# Residue replacements in a nanobody against RuvA

The target was the Holliday junction branch migration complex subunit RuvA from Candidatus Magasanikbacteria.

Target sequence: MIAFLSGIIKEKEKQALTVIVGGIGYKIFVSNKLLEESKVGQAIEVYTHLQIREDAWELYGFSSRIDLDFFKLLLSVNGVGPKSALHIFNIGTTEEISRAIAEGDIAFLTKISGIGRKTAERMILDLKNKVGVLSGGGSMPARGAAADVVDALVQMGYSLADARSAVQKVGAQKDAGVLLKKTLAVLKT

Starting nanobody binder, numbered sequentially along the chain: QVQLVESGGGLVQAGGSLRLSCAASGFTISTSYMGWYRQAPGKEREFVAAIDPSGSDTYYADSVKGRFTISRDNAKNTVYLQMNSLKPEDTAVYYCAVIERRRGGAVLTPAYWGQGTQVTVSS

All structures and outcomes were computed predictions, not measurements.

## Trial 1

Under glutamine in place of the binder's Tyr33 (CDR1) and phenylalanine in place of Val107 (CDR3), predicted affinity moved sharply downward. Tyr33 had hydrogen-bonded to target Ser6 and the Gly7 backbone while resting on Gly7, Ile8 and Ala43. Val107 had packed against target Ser38, Gln42 and Ile44. The variant had no reliable pose, so either the lost ring at 33 or the added bulk at 107 could have been responsible.

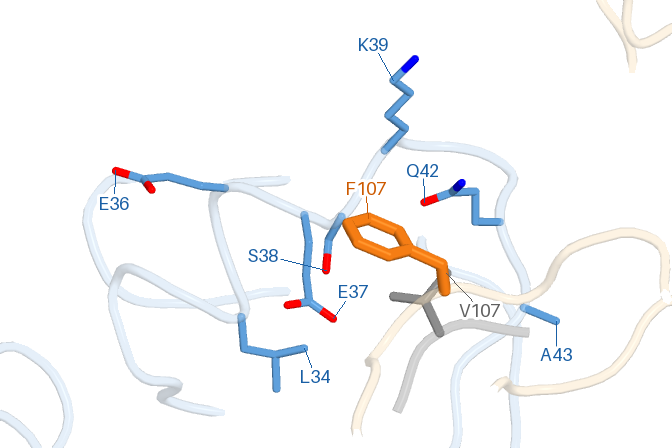
Phenylalanine in place of Val107, overlaid on the earlier pose near target Ser38, Gln42 and Ala43, with the old side chain gray, the new one orange and target residues blue. The close-ups each come from a single predicted structure, whose polar contacts are dashed; the text goes by what most predictions agree on, which may be fewer bonds.

## Trial 2

Against the target, the form with serine in place of both Asp57 (CDR2) and Gly105 (CDR3) was predicted to perform on a par with the working design, and was not kept. Ser57 preserved the hydrogen bond to the target's Gly22 backbone, suggesting that this bond needed no charge. Gly105 had grazed target Ser63, and Ser105 grazed Glu37 too. The binder's Arg101 lost its salt bridge to target Glu45.

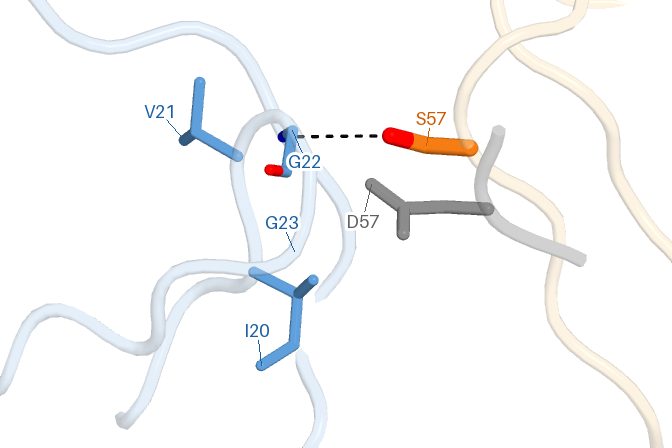
Serine in place of Asp57, beside target Ile20, Val21, Gly22 and Gly23.

## Trial 3

Proline in place of both Arg101 and Leu108 in CDR3 seemed to hurt predicted binding badly, and no dependable pose emerged. Arg101 had engaged target Glu45 and the Ser63 backbone. Leu108 had packed along the target's Ala43–Glu45 strand, with a backbone hydrogen bond to Ala43. Proline lacks an amide hydrogen and restricts the backbone, so it probably suited this strand pairing poorly.

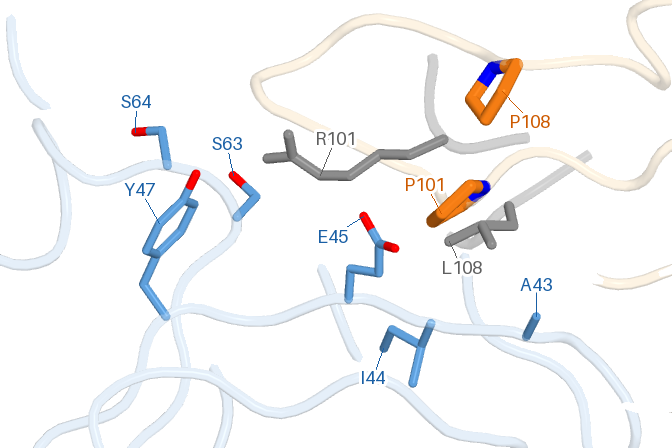
Prolines in place of Arg101 and Leu108, overlaid on the earlier pose near target Ala43, Glu45 and Ser63.

## Trial 4

The variant with threonine in place of both Tyr59 (CDR2) and Ala106 (CDR3) was severely impaired in predicted binding. Tyr59 had covered target Ile8 and Ile20. Ala106 had nestled among target Leu34, Ile44 and Ser63, its backbone bonded to that of Glu45. Threonine might have been too short at 59 or too bulky at 106, but the pose was too uncertain to tell.

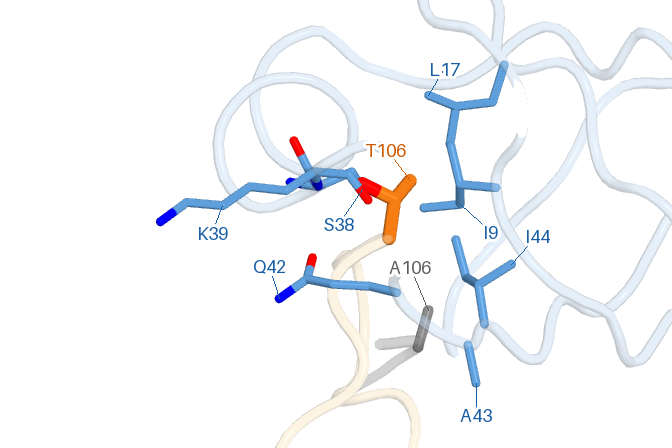
Threonine in place of Ala106, overlaid on the earlier pose near target Gln42, Ala43 and Ile44.

## Trial 5

Given histidine in place of Asp52 and leucine in place of Tyr59, both in CDR2, predicted binding dropped. Asp52 had made no lasting target contact, whereas leucine removed the ring that lay on target Ile8 and Ile20. With no trustworthy pose, neither replacement could be singled out.

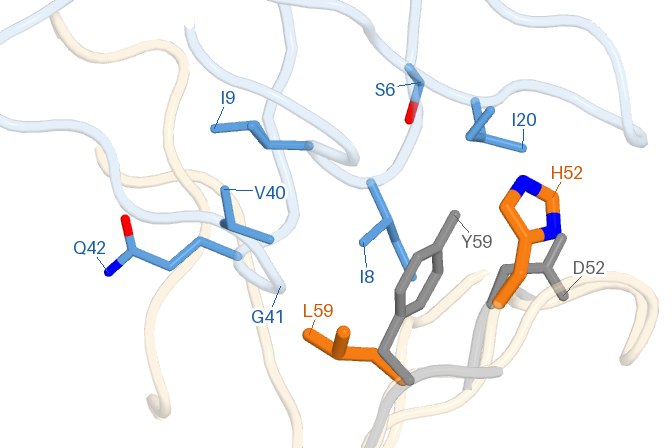
Histidine in place of Asp52 and leucine in place of Tyr59, overlaid on the earlier pose near target Ser6, Ile8 and Ile20.

## Trial 6

With asparagine in place of Thr31 (CDR1) and arginine in place of Glu100 (CDR3), the target was predicted to be engaged less well than by the working design. Neither original residue had touched the target consistently, and the variant's pose was uncertain, so contacts did not explain the loss.

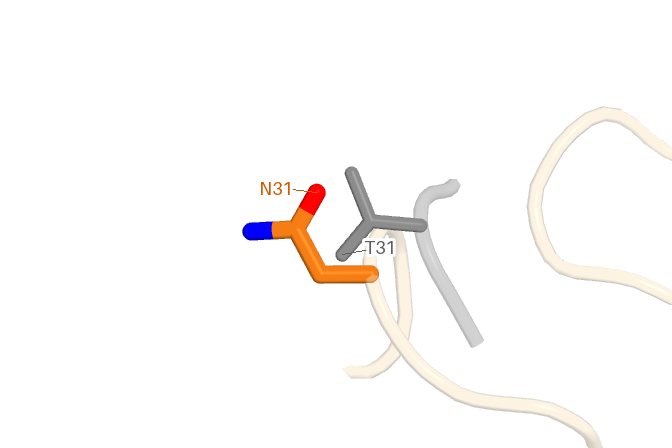
Asparagine in place of Thr31, with no target residue close enough to draw.

## Trial 7

Under arginine in place of Gly105, predicted affinity moved upward, and this variant became the working design. Like glycine, arginine only brushed target Ser63. Elsewhere, the binder's Asp57 gained packing on target Val21, and Tyr59 on Val40 and Gly41, while Arg101 lost its salt bridge to Glu45. The benefit may have been indirect, perhaps because replacing a flexible glycine steadied CDR3.

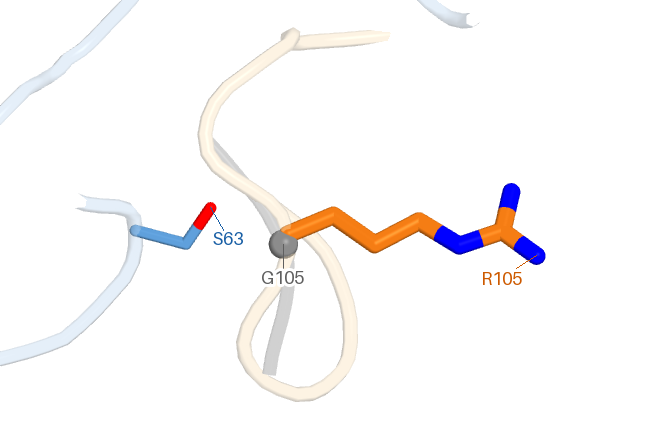
Arginine in place of Gly105, near target Ser63.

## Trial 8

The form with proline in place of Arg101 and glycine in place of Ala106 was predicted to perform far worse than the working design. Proline removed the side chain that had reached target Glu45 and Ser63, and glycine removed the methyl group facing target Leu34 and Ile44. No credible pose remained to separate these effects.

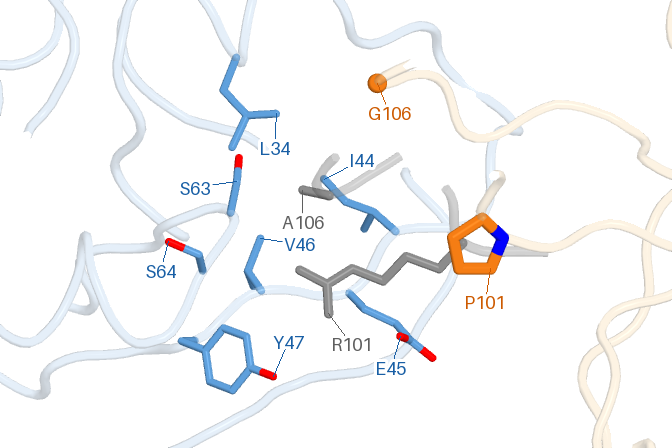
Proline in place of Arg101 and glycine in place of Ala106, overlaid on the earlier pose near target Leu34, Ile44, Glu45 and Ser63.

## Trial 9

Glycine in place of Ala106, now alone, seemed to hurt predicted binding greatly. The backbone bond to target Glu45 survived, but the packing on Leu34, Ile44 and Ser63 vanished. New packing of the binder's Val107 on target Glu37 did not compensate. Alanine's methyl group apparently filled a small, mostly hydrophobic recess, and glycine may also have loosened the loop.

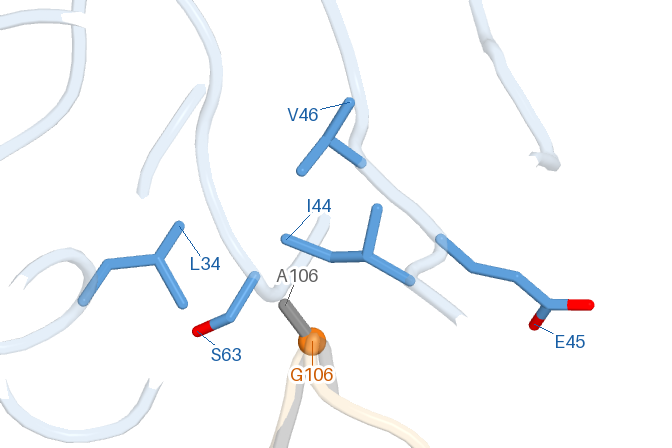
Glycine in place of Ala106, near target Leu34, Ile44, Glu45 and Ser63.

## Trial 10

The variant with proline in place of both Arg101 and Leu108, this time alongside Arg105, was strongly impaired in predicted binding. Again no pose was reliable. Arg105 evidently could not offset the likely disruption of contacts with target Ala43, Glu45 and Ser63.

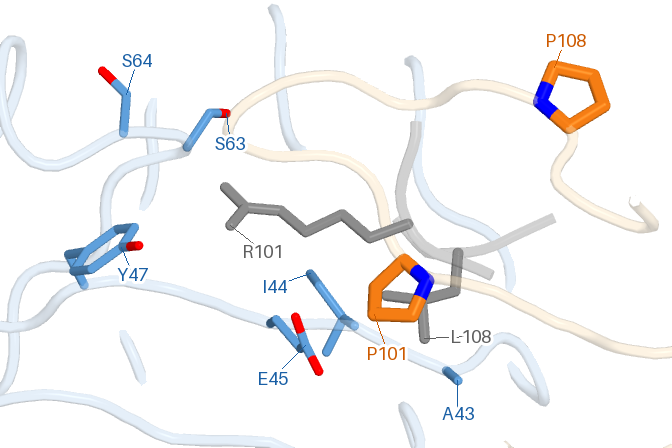
Prolines in place of Arg101 and Leu108, overlaid on the earlier pose beside target Ala43, Ile44, Glu45 and Ser63.

## Trial 11

Given glutamine in place of Asp57 and methionine in place of Leu108, predicted binding dropped. Asp57 had packed on target Val21 and hydrogen-bonded to the backbone of the Gly22–Gly23 loop, which Gln57 merely skimmed. Met108 kept its contacts with target Ala43 and Glu45 but lost Ile44. The binder's Tyr33 also lost its hold on target Gly7 and Ile8. Since serine had kept the Gly22 bond, glutamine may have been too long, although its effect was not isolated.

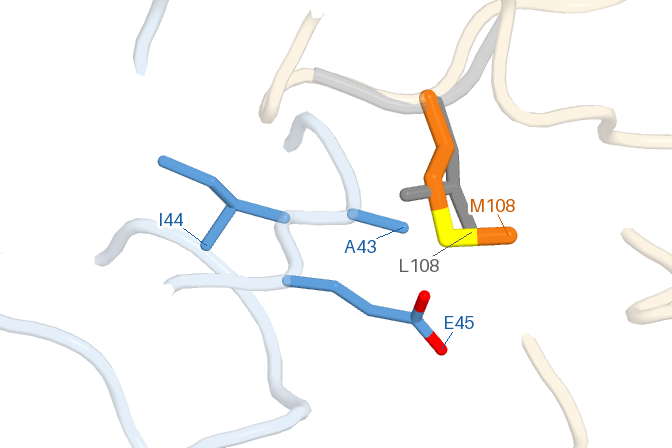
Methionine in place of Leu108, beside target Ala43, Ile44 and Glu45.

## Trial 12

With serine in place of Thr58 (CDR2) and glutamine in place of Ile99 (CDR3), the target was predicted to be engaged better than by the working design, and both were carried forward. Position 58 stayed in marginal contact with target Ile8. Ile99 had scarcely reached target Ala43, whereas Gln99 hydrogen-bonded to the Gly41 and Ala43 backbones and packed on Gln42. The binder's Arg101 also regained its salt bridge to target Glu45. An amide can satisfy exposed backbone groups as isoleucine cannot, a plausible explanation, though glutamine was never tried alone.

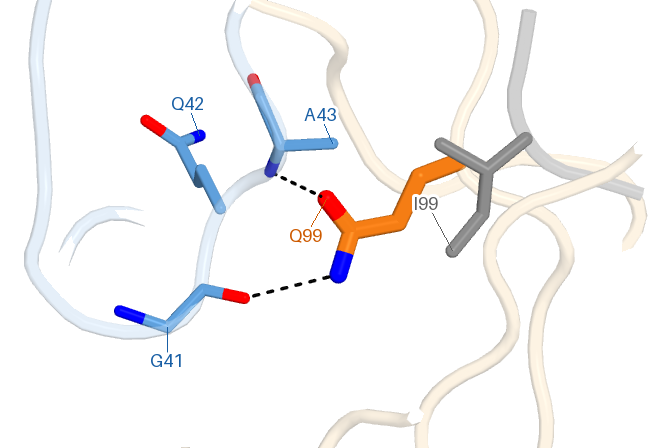
Glutamine in place of Ile99, beside target Gly41, Gln42 and Ala43.

## Trial 13

Under tyrosine in place of Leu108, predicted affinity hardly moved, and leucine was retained. Tyrosine preserved the backbone bond to target Ala43 and the packing along the strand, adding a hydrogen bond to Glu45. Meanwhile, the binder's Tyr33 lost its bond to the target's Ser6 backbone. The site seemed to have room for a ring, with the gain and loss perhaps cancelling.

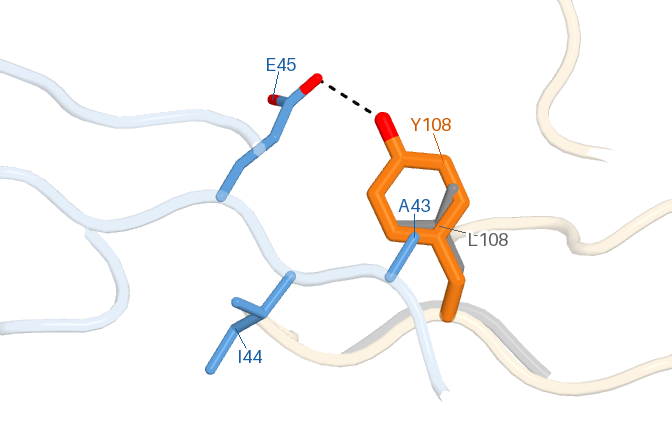
Tyrosine in place of Leu108, with the old binder overlaid on the new pose beside target Ala43, Ile44 and Glu45.

## Trial 14

The form with valine in place of Ala50 (CDR2) and glutamine in place of Ala106 was predicted to perform much worse than the working design. Val50 kept alanine's packing on target Ile8 and added Gly41. Gln106 still met target Leu34 and Ser63 but lost both Ile44 and the backbone bond to Glu45. The long polar side chain may have pried CDR3 off the strand, although valine could also have contributed.

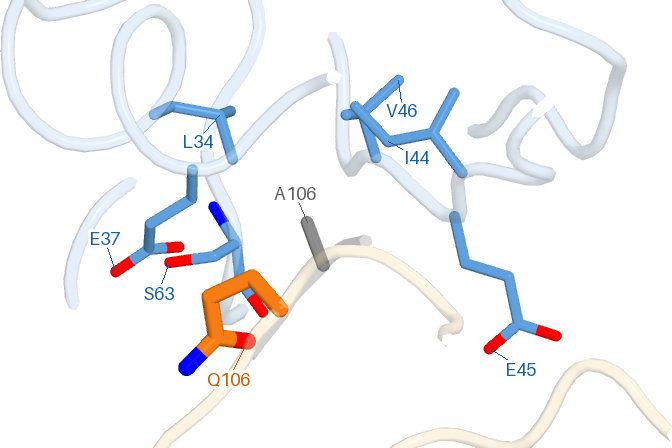
Glutamine in place of Ala106, near target Leu34, Ile44, Glu45 and Ser63.

## Trial 15

Methionine in place of Tyr59 with isoleucine in place of Thr109 (CDR3) seemed to help predicted binding, and both entered the working design. By then, Tyr59 had been packing on target Lys10, Val40 and Gly41 and hydrogen-bonding to the Lys10 backbone. Met59 instead packed on Ile8 and Lys10, while position 109 still only grazed target Gln42. Methionine's flexible chain may have fitted this strand surface with a reach that threonine and leucine lacked, but none of them was tried alone.

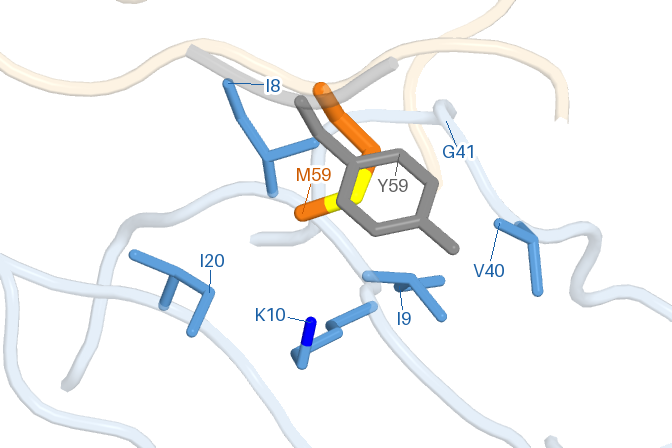
Methionine in place of Tyr59, near target Ile8, Lys10, Val40 and Gly41.

## Trial 16

The variant with glycine in place of Ile51 (CDR2) was essentially unchanged in predicted binding, and was not adopted. Both residues made only glancing contact with target Ile8, so this side chain apparently added little to the interface.

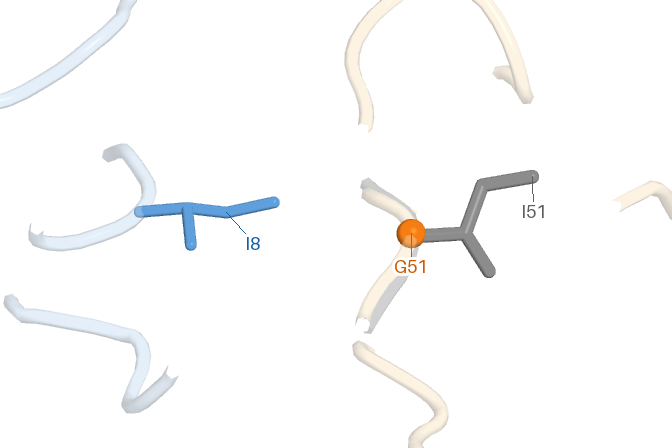
Glycine in place of Ile51, near target Ile8.

## The resulting design

The best design came from trial 15 and carried Ser58, Met59, Gln99, Arg105 and Ile109. It was predicted to bind far better than the starting nanobody, in a confidently modelled pose where Arg105 now formed a salt bridge with target Glu37.

Final sequence: QVQLVESGGGLVQAGGSLRLSCAASGFTISTSYMGWYRQAPGKEREFVAAIDPSGSDSMYADSVKGRFTISRDNAKNTVYLQMNSLKPEDTAVYYCAVQERRRGRAVLIPAYWGQGTQVTVSS

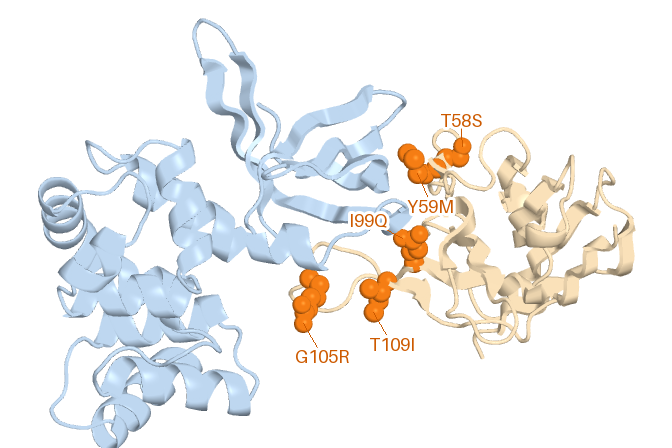
The final complex, with the target pale blue, the binder pale orange and side chains that differ from the start as orange spheres.

## What the predictions favored

The predictions favored a CDR3 paired backbone to backbone with target Ala43 and Glu45 through binder positions 108 and 106. Alanine at 106 had the clearest support, apparently fitting the recess by target Leu34 and Ile44. Valine at 107 supplied compact packing, and 108 accepted leucine or tyrosine. Around this core, the best design had glutamine at 99 for the target's exposed backbone and arginines at 101 and 105 facing target Glu45 and Glu37, though the Glu45 salt bridge seemed dispensable.

On the neighboring surface, the favored arrangement had the binder's Tyr33 over target Ser6–Ile8, a short polar residue at 57 for the Gly22 loop, and Ala50 and Met59 against target Ile8.

The predictions argued most directly against glycine at 106. Larger residues there, prolines at 101 and 108, glutamine at 33 or 57, and phenylalanine at 107 also appeared best avoided, with less certainty because each was tried only alongside another replacement.